A nanobody against a cyanobacterial peptidase C-terminal domain

The surface this nanobody covers is a group of beta strands rich in isoleucine, leucine and tyrosine, bordered by loops that carry serines and other polar residues. It belongs to a peptidase C-terminal archaeal/bacterial domain-containing protein from Oscillatoria sp. FACHB-1407, and the sequence used may be just one domain of that protein. All structures and binding effects described here are computed predictions, and none has been measured.

Target sequence: MTAEVKAQSSSEILLQETGVLETGDASLSSSGILYDEYTFEGSAGIPIRINWSSEEFPANLILLDSGYSILAIIAANGELIQEAGDSAIQNLETRPTATGASAGFSLSQPGMYRVIIAAPDAASDGQYSLSVVTETAP

Starting nanobody: QVQLQESGGGLVQPGGSLRLSCAASGDDLDFLLMGWYRQSPGKQRELVATIFESGRTDHVYSVKGRFTISRENAKNAWYLQMNSLKPEDTGVYYCHAVTWSLRRSWGQGTQVTVSS

Predicted structure:
């Protein structure tokens, strides 16, 4: 019933993708590193969880605002490489999972945000999954 | 390994200008982003400006309209033009880069002092 669901926690899917990094007209760095870019709409103060994984390559994640300012860079093993120092995101925590990583945080501002899934080198390609979910009060 | 070297810091009066330069050398110069941070006395190091591989730039609010980041790919260099300097801009400025392999590099820092 609606009361039990909304009283515990509710998640909304902002982004759910099963993607493939492959050679073609995909985004490509000058050294041949493949990457895909996605966008989602964020809300201020709402907890967000990003999960990404691949059994085929170590997938790195870069979180950006709409102007391509880096908000966080997180390696495939869950290591936090960089977090923005201007309080654009809050309560960032990261951790490894079986085949990828997970990051939780809140955004300071509403708006469009970007997620890049990137290969770690030019020799890496393959399938990955990505989800961005929120926790919202009913 | 990436090595970064800043230059162009110094003492300047309020309202003055400085241009900081960062030169990158070493292996793996395929940058995802290049940028400038600063550390004021008694504060943590903070982002000032970023330029992304695509050429897009971003500047924090406190420096918008006064500072401009730019790059020169042929020289593996990027710059921070700092105009209308204020005493609160005083600090050590560090260039910063992240490669597509997620390696981070920092320069040693260059002092900028804005004082009468």
């Amino acid at each position: 019933m609606t009361a039990e669901v909304k009283a515990q926690s509710s998640s909304e899917i902002l982004l759910q993708e099963t993607g493939v990094l492959e050679t073609g007209d995909a985004s490509l760095s000058s050294s041949g590193i493949l990457y895909d870019e996605y966008t989602f709409e964020g809300s201020a103060g709402i907890p967000i969880r990003i999960n990404w994984s691949s059994e085929e390559f170590p997938a790195n994640l870069i979180l950006l605002d709409s102007g391509y300012s880096i908000l966080a860079i997180i390696a495939a093993n869950g290591e936090l490489i960089q977090e923005a120092g201007d309080s654009a995101i809050q309560n960032l925590e990261t951790r490894p999972t079986a085949t990828g990583a997970s990051a939780g945080f809140s955004l300071s501002q509403p708006g469009m945000y970007r997620v890049i899934i990137a290969a770690p080198d030019a020799a890496s390609d393959g399938q990955y999954s990505l989800s961005v979910v929120t926790e919202t009060a009913p | 390994q990436v090595q970064l070297q800043e230059s162009g810091g110094g003492l300047v009066q309020p309202g003055g200008s400085l241009r900081l330069s960062c030169a990158a050398s070493g292996d793996d110069l395929d940058f995802l982003l290049m940028g400038w941070y600063r550390q004021s006395p008694g504060k943590q190091r903070e982002l000032v400006a970023t330029i992304f591989e695509s050429g897009r730039t971003d500047h924090v609010y406190s420096v918008k309209g006064r500072f401009t980041i730019s790059r020169e790919n042929a020289k593996n260099a990027w710059y921070l033009q700092m105009n209308s300097l204020k005493p609160e801009d005083t600090g050590v400025y560090y260039c910063h880069a992240v490669t597509w392999s997620l390696r981070r590099s920092w320069g040693q820092g260059t002092q900028v002092t804005v004082s009468s």

Residues are numbered sequentially along each chain, without an antibody numbering scheme. Every mutation is in the nanobody, and each variant is built on and compared with the running best, initially the starting design.

The first variant changes Ser101 to Asn and Leu102 to Phe in CDR3. Ser101 only grazes the target's Pro120, while Leu102 rests against its Asn60, Ile73, Ala75 and Ile81. The modelled interface deteriorates, and the pair is dropped. No reliable binding arrangement emerges. A rigid ring may fit poorly where leucine sits, but the two effects cannot be separated.

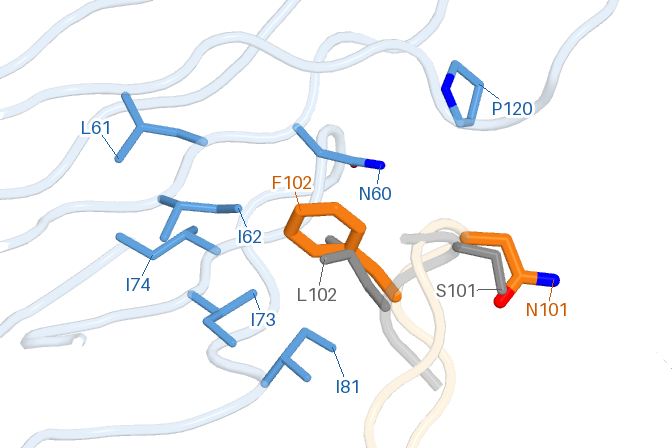
Ser101 to Asn and Leu102 to Phe near the target's Asn60, Ile73, Ile81 and Pro120, with old side chains gray, new ones orange and target residues blue. The close-ups each come from a single predicted structure, whose polar contacts are dashed; only those that persist from model to model count as bonds in the text.

Leu102 to Gln alters only the residue lying in that four-residue patch. Here too the modelled interface deteriorates, and leucine stays. The nanobody cannot be placed with confidence. Glutamine is close to leucine in size, so the likely difficulty is its polar amide among mostly hydrocarbon neighbors.

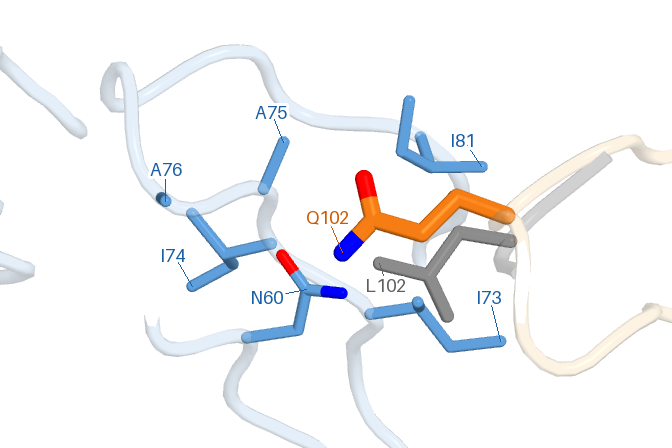
Leu102 to Gln beside the target's Asn60, Ile73, Ala75 and Ile81.

Asp30 to Ile in CDR1 comes with Glu53 to Met in CDR2. Asp30 touches and hydrogen-bonds to the target's Ser31, and Glu53 lies against Ser29 while bonding to the backbone of Ser30. The modelled interface deteriorates, so neither mutation is kept. The pose is again uncertain. Replacing both carboxylates with nonpolar groups may leave this serine loop short of hydrogen-bond partners.

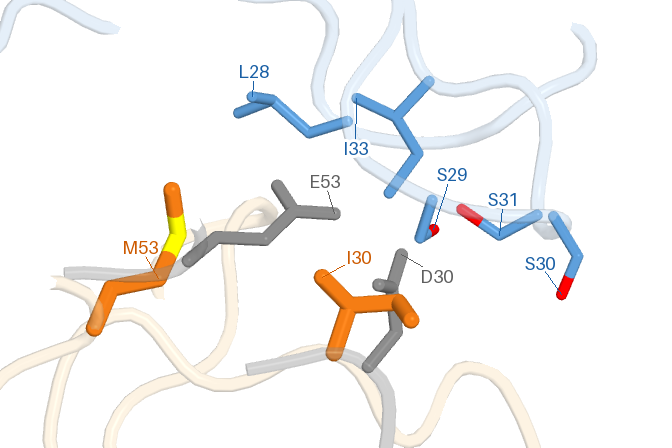
Asp30 to Ile and Glu53 to Met at the target's Ser29, Ser30 and Ser31.

Another variant pairs Arg56 to Gly with Thr57 to Asn in CDR2. Arg56 leans on the target's Tyr68 and lies near its positively charged Arg114, whereas Thr57 has no persistent contact. The modelled interface improves greatly, and this becomes the running best. Neither new residue holds a contact, though Asp30 gains a hydrogen bond to the target's Ser30 backbone as Glu53 loses one. Relief of charge repulsion is a plausible cause, as is the backbone freedom of glycine, but this variant isolates neither mutation.

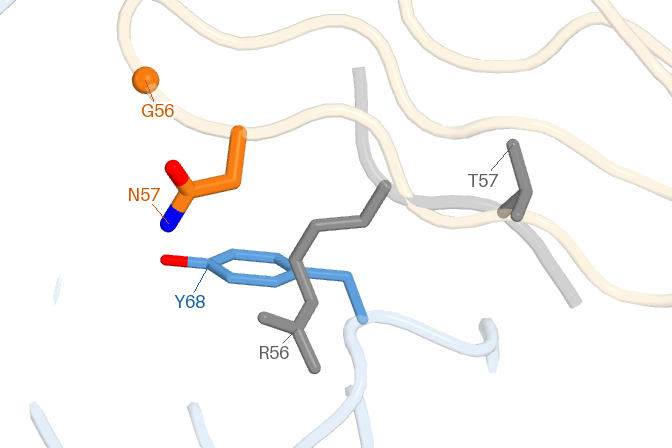
Arg56 to Gly and Thr57 to Asn near the target's Tyr68, with the two designs superposed.

Trp100 to Met replaces a CDR3 ring that spans the target's Ser29, Ile33, Tyr35 and Ala118. The modelled interface deteriorates sharply, and tryptophan is retained. The nanobody shifts, Met100 settles against the target's Leu28, Ser29 and Ser31, and Asp30 loses hydrogen bonds to the serine loop. A thin, flexible chain apparently cannot stand in for the broad indole.

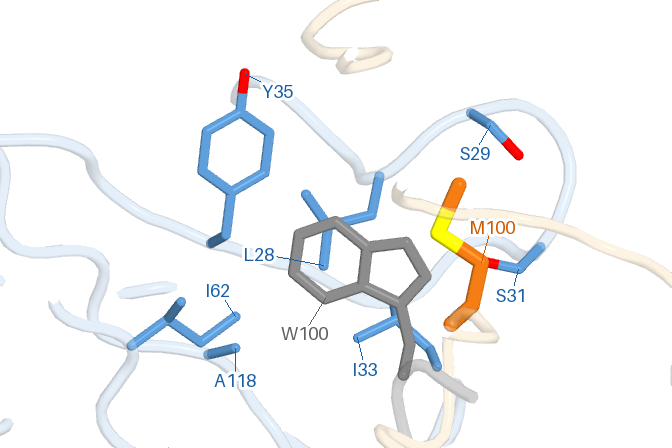
Trp100 to Met among the target's Leu28, Ser29, Ser31, Ile33, Tyr35 and Ala118.

Trp100 to Ile puts a branched side chain in place of the same ring. The result is another large deterioration of the modelled interface, and the variant is set aside. Ile100 reaches only the target's Ser31 and Ile33, the pose moves, and Asp30 again gives up hydrogen bonds. Hydrophobicity alone seems insufficient here.

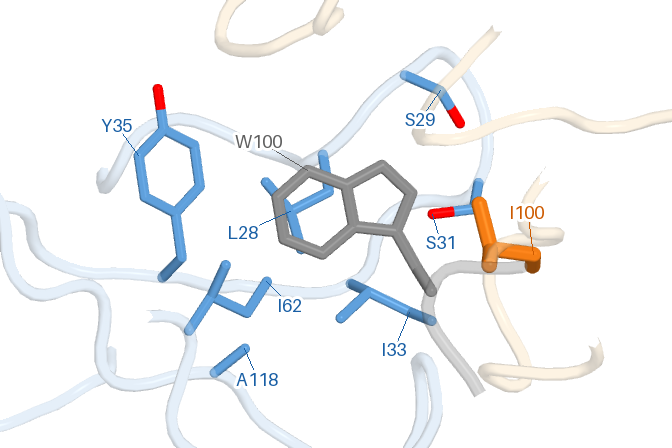
Trp100 to Ile near the target's Ser31, Ile33, Tyr35 and Ala118.

Asp30 to Glu is combined with Asn57 to Ser. In the running best, Asp30 hydrogen-bonds to the target's Ser29, Ser30 and Ser31, and Asn57 has no lasting partner. The modelled interface is essentially unchanged, and the running best stands. In a shifted pose, Glu30 bonds only to Ser30, but Glu53 gains bonds to that serine and the Ser57 backbone bonds to the target's Ser69. These gains may offset the losses.

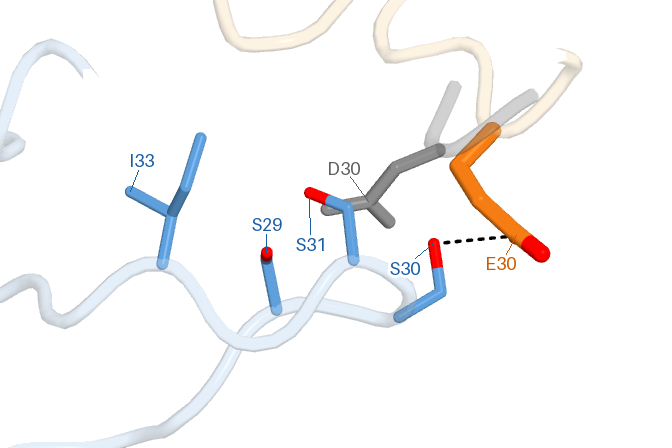
Asp30 to Glu beside the target's Ser29, Ser30 and Ser31.

Trp100 to Ser leaves a small hydroxyl side chain where the ring covered the target's Ser29, Ile33, Tyr35 and Ala118. The modelled interface deteriorates, and the mutation is rejected. Ser100 merely brushes the surface, the pose shifts, and the nanobody's Val98 loses the target's Ile73. Lost coverage is again the probable cause, although the contacts do not explain why serine costs less than methionine or isoleucine.

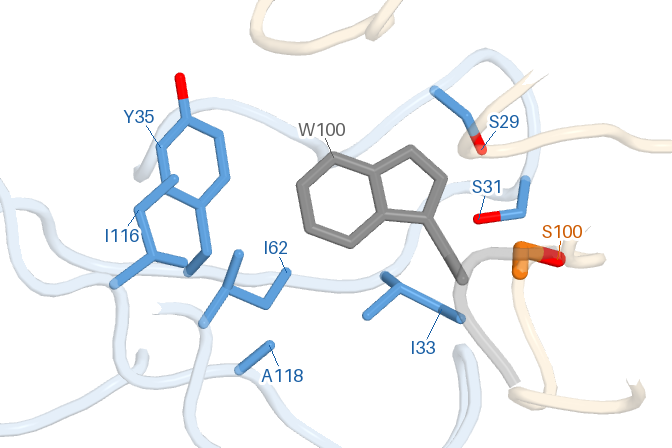
Trp100 to Ser near the target's Ser29, Ile33, Tyr35 and Ala118.

Asp30 to Asn removes the charge from the residue bonded to the target's three serines while preserving its shape. The modelled interface holds steady, and Asp30 remains. Asn30 makes only glancing contact with Ser31, while Glu53 picks up bonds to the side chain and backbone of the target's Ser30. The two acidic positions seem able to cover for each other, which would fit the earlier deterioration when both became nonpolar.

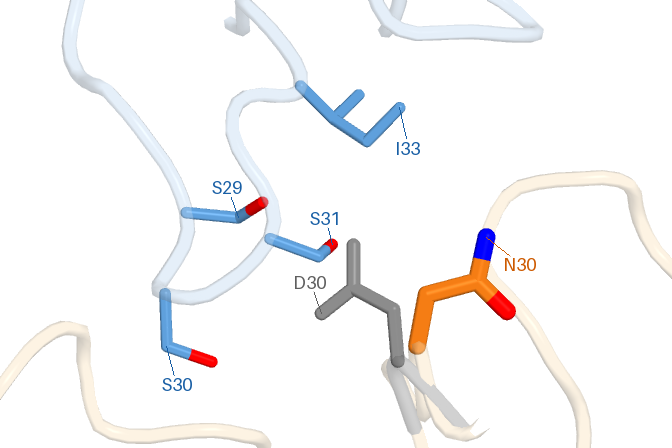
Asp30 to Asn at the target's Ser29, Ser30 and Ser31.

Ser101 to Arg and Leu102 to Arg are made together. Ser101 lightly touches the target's Ile33 and Pro120, and Leu102 occupies its patch of Asn60, Ile73, Ala75 and Ile81. The modelled interface deteriorates severely, and both are discarded. No dependable pose is found. A long, charged chain probably suits the leucine's surroundings poorly, though Arg101 may share the blame.

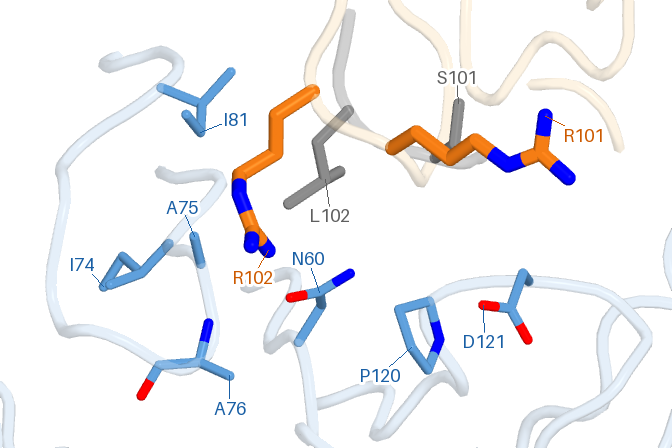
Ser101 to Arg and Leu102 to Arg near the target's Asn60, Ala75, Ile81 and Pro120, with the variant laid onto the earlier design's pose.

Val98 to Ile adds one carbon to a CDR3 residue that touches the target's Ile73. With this mutation the modelled interface improves, giving a new running best. Ile98 lies against the target's Ile81 and Gln82 instead. The nanobody's Leu33 also reaches Gln82, while its Leu102 lets go of Ile81. The longer side chain probably fills the space beside this strand more completely.

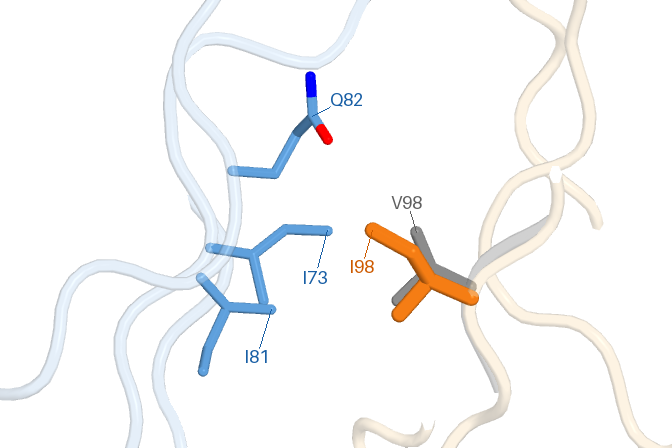
Val98 to Ile among the target's Ile73, Ile81 and Gln82.

Arg104 to Gly removes a CDR3 side chain that hydrogen-bonds to the target's Gln82 and to the backbone of Ile81. The modelled interface deteriorates, so arginine stays. Gly104 makes no stable contact. The loss of a polar link to the strand is the simplest explanation, and glycine may also loosen the loop.

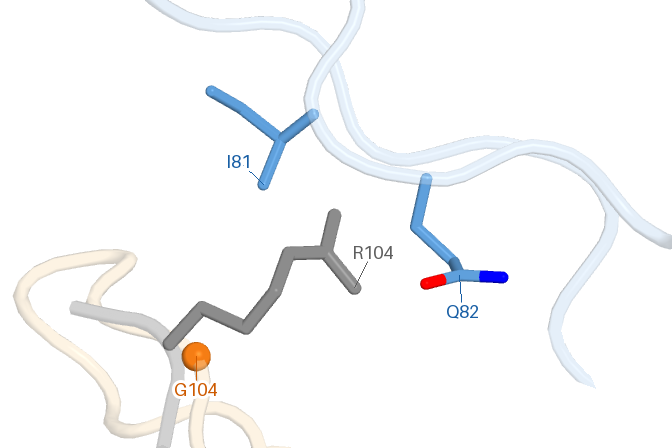
Arg104 to Gly beside the target's Ile81 and Gln82.

Trp100 to Val exchanges the ring, still resting on the target's Ser29, Ile33, Tyr35 and Ala118, for a short branched group. A steep deterioration of the modelled interface follows, and the running best is unaltered. Val100 touches only Ile33, and as the nanobody moves, Asp30 loses its hold on the target's Ser30. Every replacement shifts the pose, suggesting that tryptophan positions the whole nanobody.

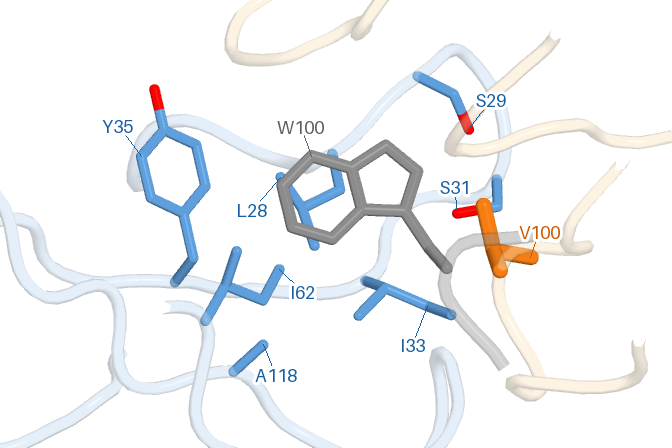
Trp100 to Val near the target's Ser29, Ile33, Tyr35 and Ala118.

Phe52 to Ala removes a CDR2 ring that contacts the target's Leu64, Tyr68, Ile70 and Ile116. The modelled interface stays about the same, and Phe52 is kept. Ala52 retains only Ile70, which the nanobody's Leu32 now touches too, and the Asn57 backbone bonds to the target's Ser69. Neighbors may be compensating, so a well-connected residue need not be indispensable.

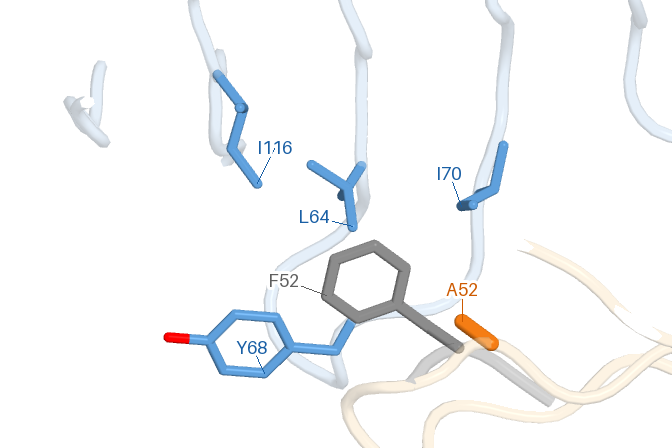
Phe52 to Ala among the target's Leu64, Tyr68, Ile70 and Ile116.

Within CDR1, Asp30 to Glu is paired with Leu32 to Phe. Asp30 bonds to the target's serine loop, and Leu32 sits on its Ile62 and Ile73. The modelled interface deteriorates, and the pair is not carried forward. Phe32 touches the same two isoleucines, Glu30 leans on Ser31 without hydrogen bonds, and the nanobody's Leu33 loses the target's Gln82. Because Glu30 was tolerated in an earlier pairing, the bulkier ring is a suspect, but it is never tested alone.

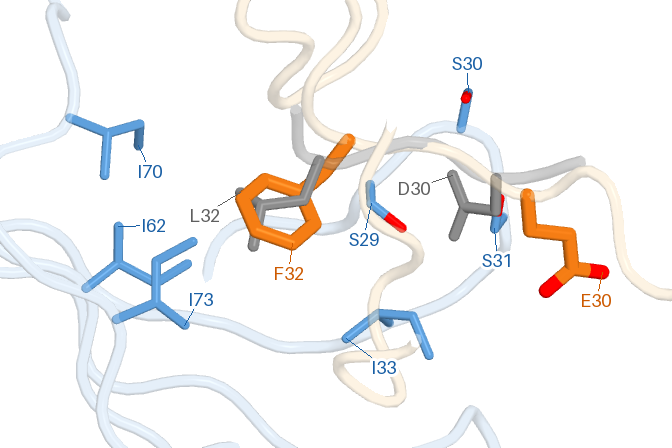
Asp30 to Glu and Leu32 to Phe near the target's Ser30, Ser31, Ile62 and Ile73.

Ile98 to Ser puts a small polar residue in place of the one lying on the target's Ile81 and Gln82. The modelled interface deteriorates by a wide margin, and isoleucine remains. Ser98 has no consistent contact, the nanobody's Leu32 leaves the target's Ile73, and framework Tyr37 loses its hydrogen bond to Gln82. Nonpolar bulk at this position appears to support the surrounding contacts as well.

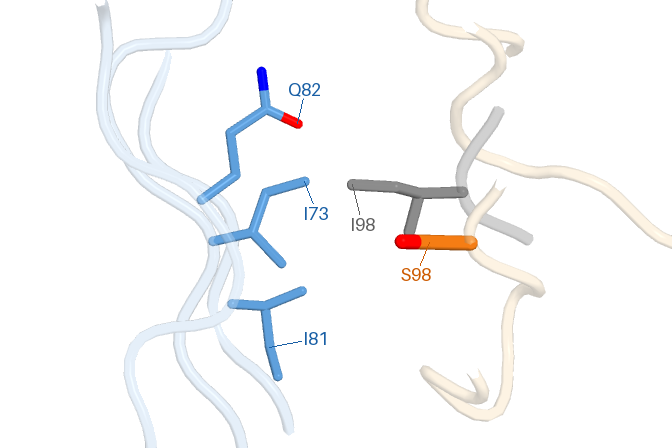
Ile98 to Ser beside the target's Ile73, Ile81 and Gln82.

Asn57 to Thr restores the starting residue at a CDR2 position with no regular target contact. The modelled interface improves, and the variant becomes the running best. The Thr57 backbone bonds to the target's Ser69, and the nanobody's Leu33, Phe52 and Asp58 gain contacts with Ile73, Ile62 and Ala84 respectively, while Ile98 and Arg104 release Gln82. Ser57 and Asn57 made the same backbone bond in variants that did not improve, so it is unlikely to be the whole reason. Threonine's branched side chain may steady the local backbone.

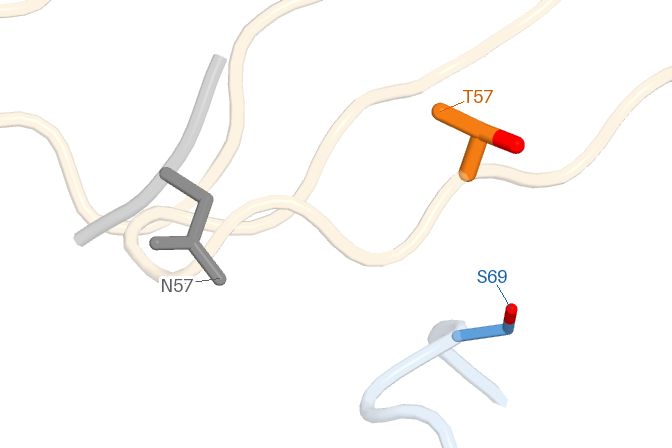
Asn57 to Thr near the target's Ser69, with the two designs superposed.

This design is the best overall, with a confidently modelled interface that is greatly improved over the start. It differs only by Arg56 to Gly and Val98 to Ile. Since returning to Thr57 helps, the early gain most likely came from position 56.

Final nanobody: QVQLQESGGGLVQPGGSLRLSCAASGDDLDFLLMGWYRQSPGKQRELVATIFESGGTDHVYSVKGRFTISRENAKNAWYLQMNSLKPEDTGVYYCHAITWSLRRSWGQGTQVTVSS

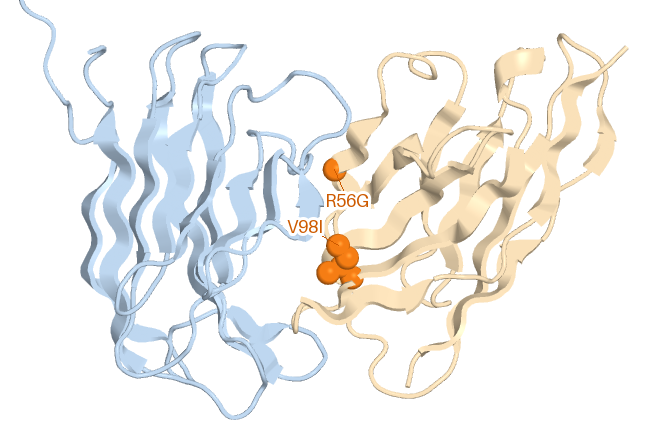
The whole final complex, with the target pale blue, the nanobody pale orange and the side chains that differ from the start as orange spheres.

The predictions favor a binder whose CDR3 carries the interface with well-fitted hydrophobic side chains. Position 100 calls for the broad ring of tryptophan over the target's Ile33, Tyr35 and Ala118. Isoleucine is preferred at 98, beside the strand bearing the target's Ile81, and leucine at 102, against its Asn60, Ile73 and Ala75. Arginine at 104 supplies a hydrogen bond to the Ile81 backbone.

Around this core, the models favor a hydrogen-bonding side chain at 30 or 53 for the target's serine loop, glycine at 56 and threonine at 57, while position 52 tolerates alanine. Framework Tyr37 bonds to the target's Gln82 and Lys64 forms a salt bridge with its Asp86, though neither is tested by mutation. The predictions argue against shrinking Trp100, placing polar residues at 98 or 102, removing the Arg104 side chain, making both 30 and 53 nonpolar and, more tentatively, keeping a positive charge at 56 near the target's Arg114.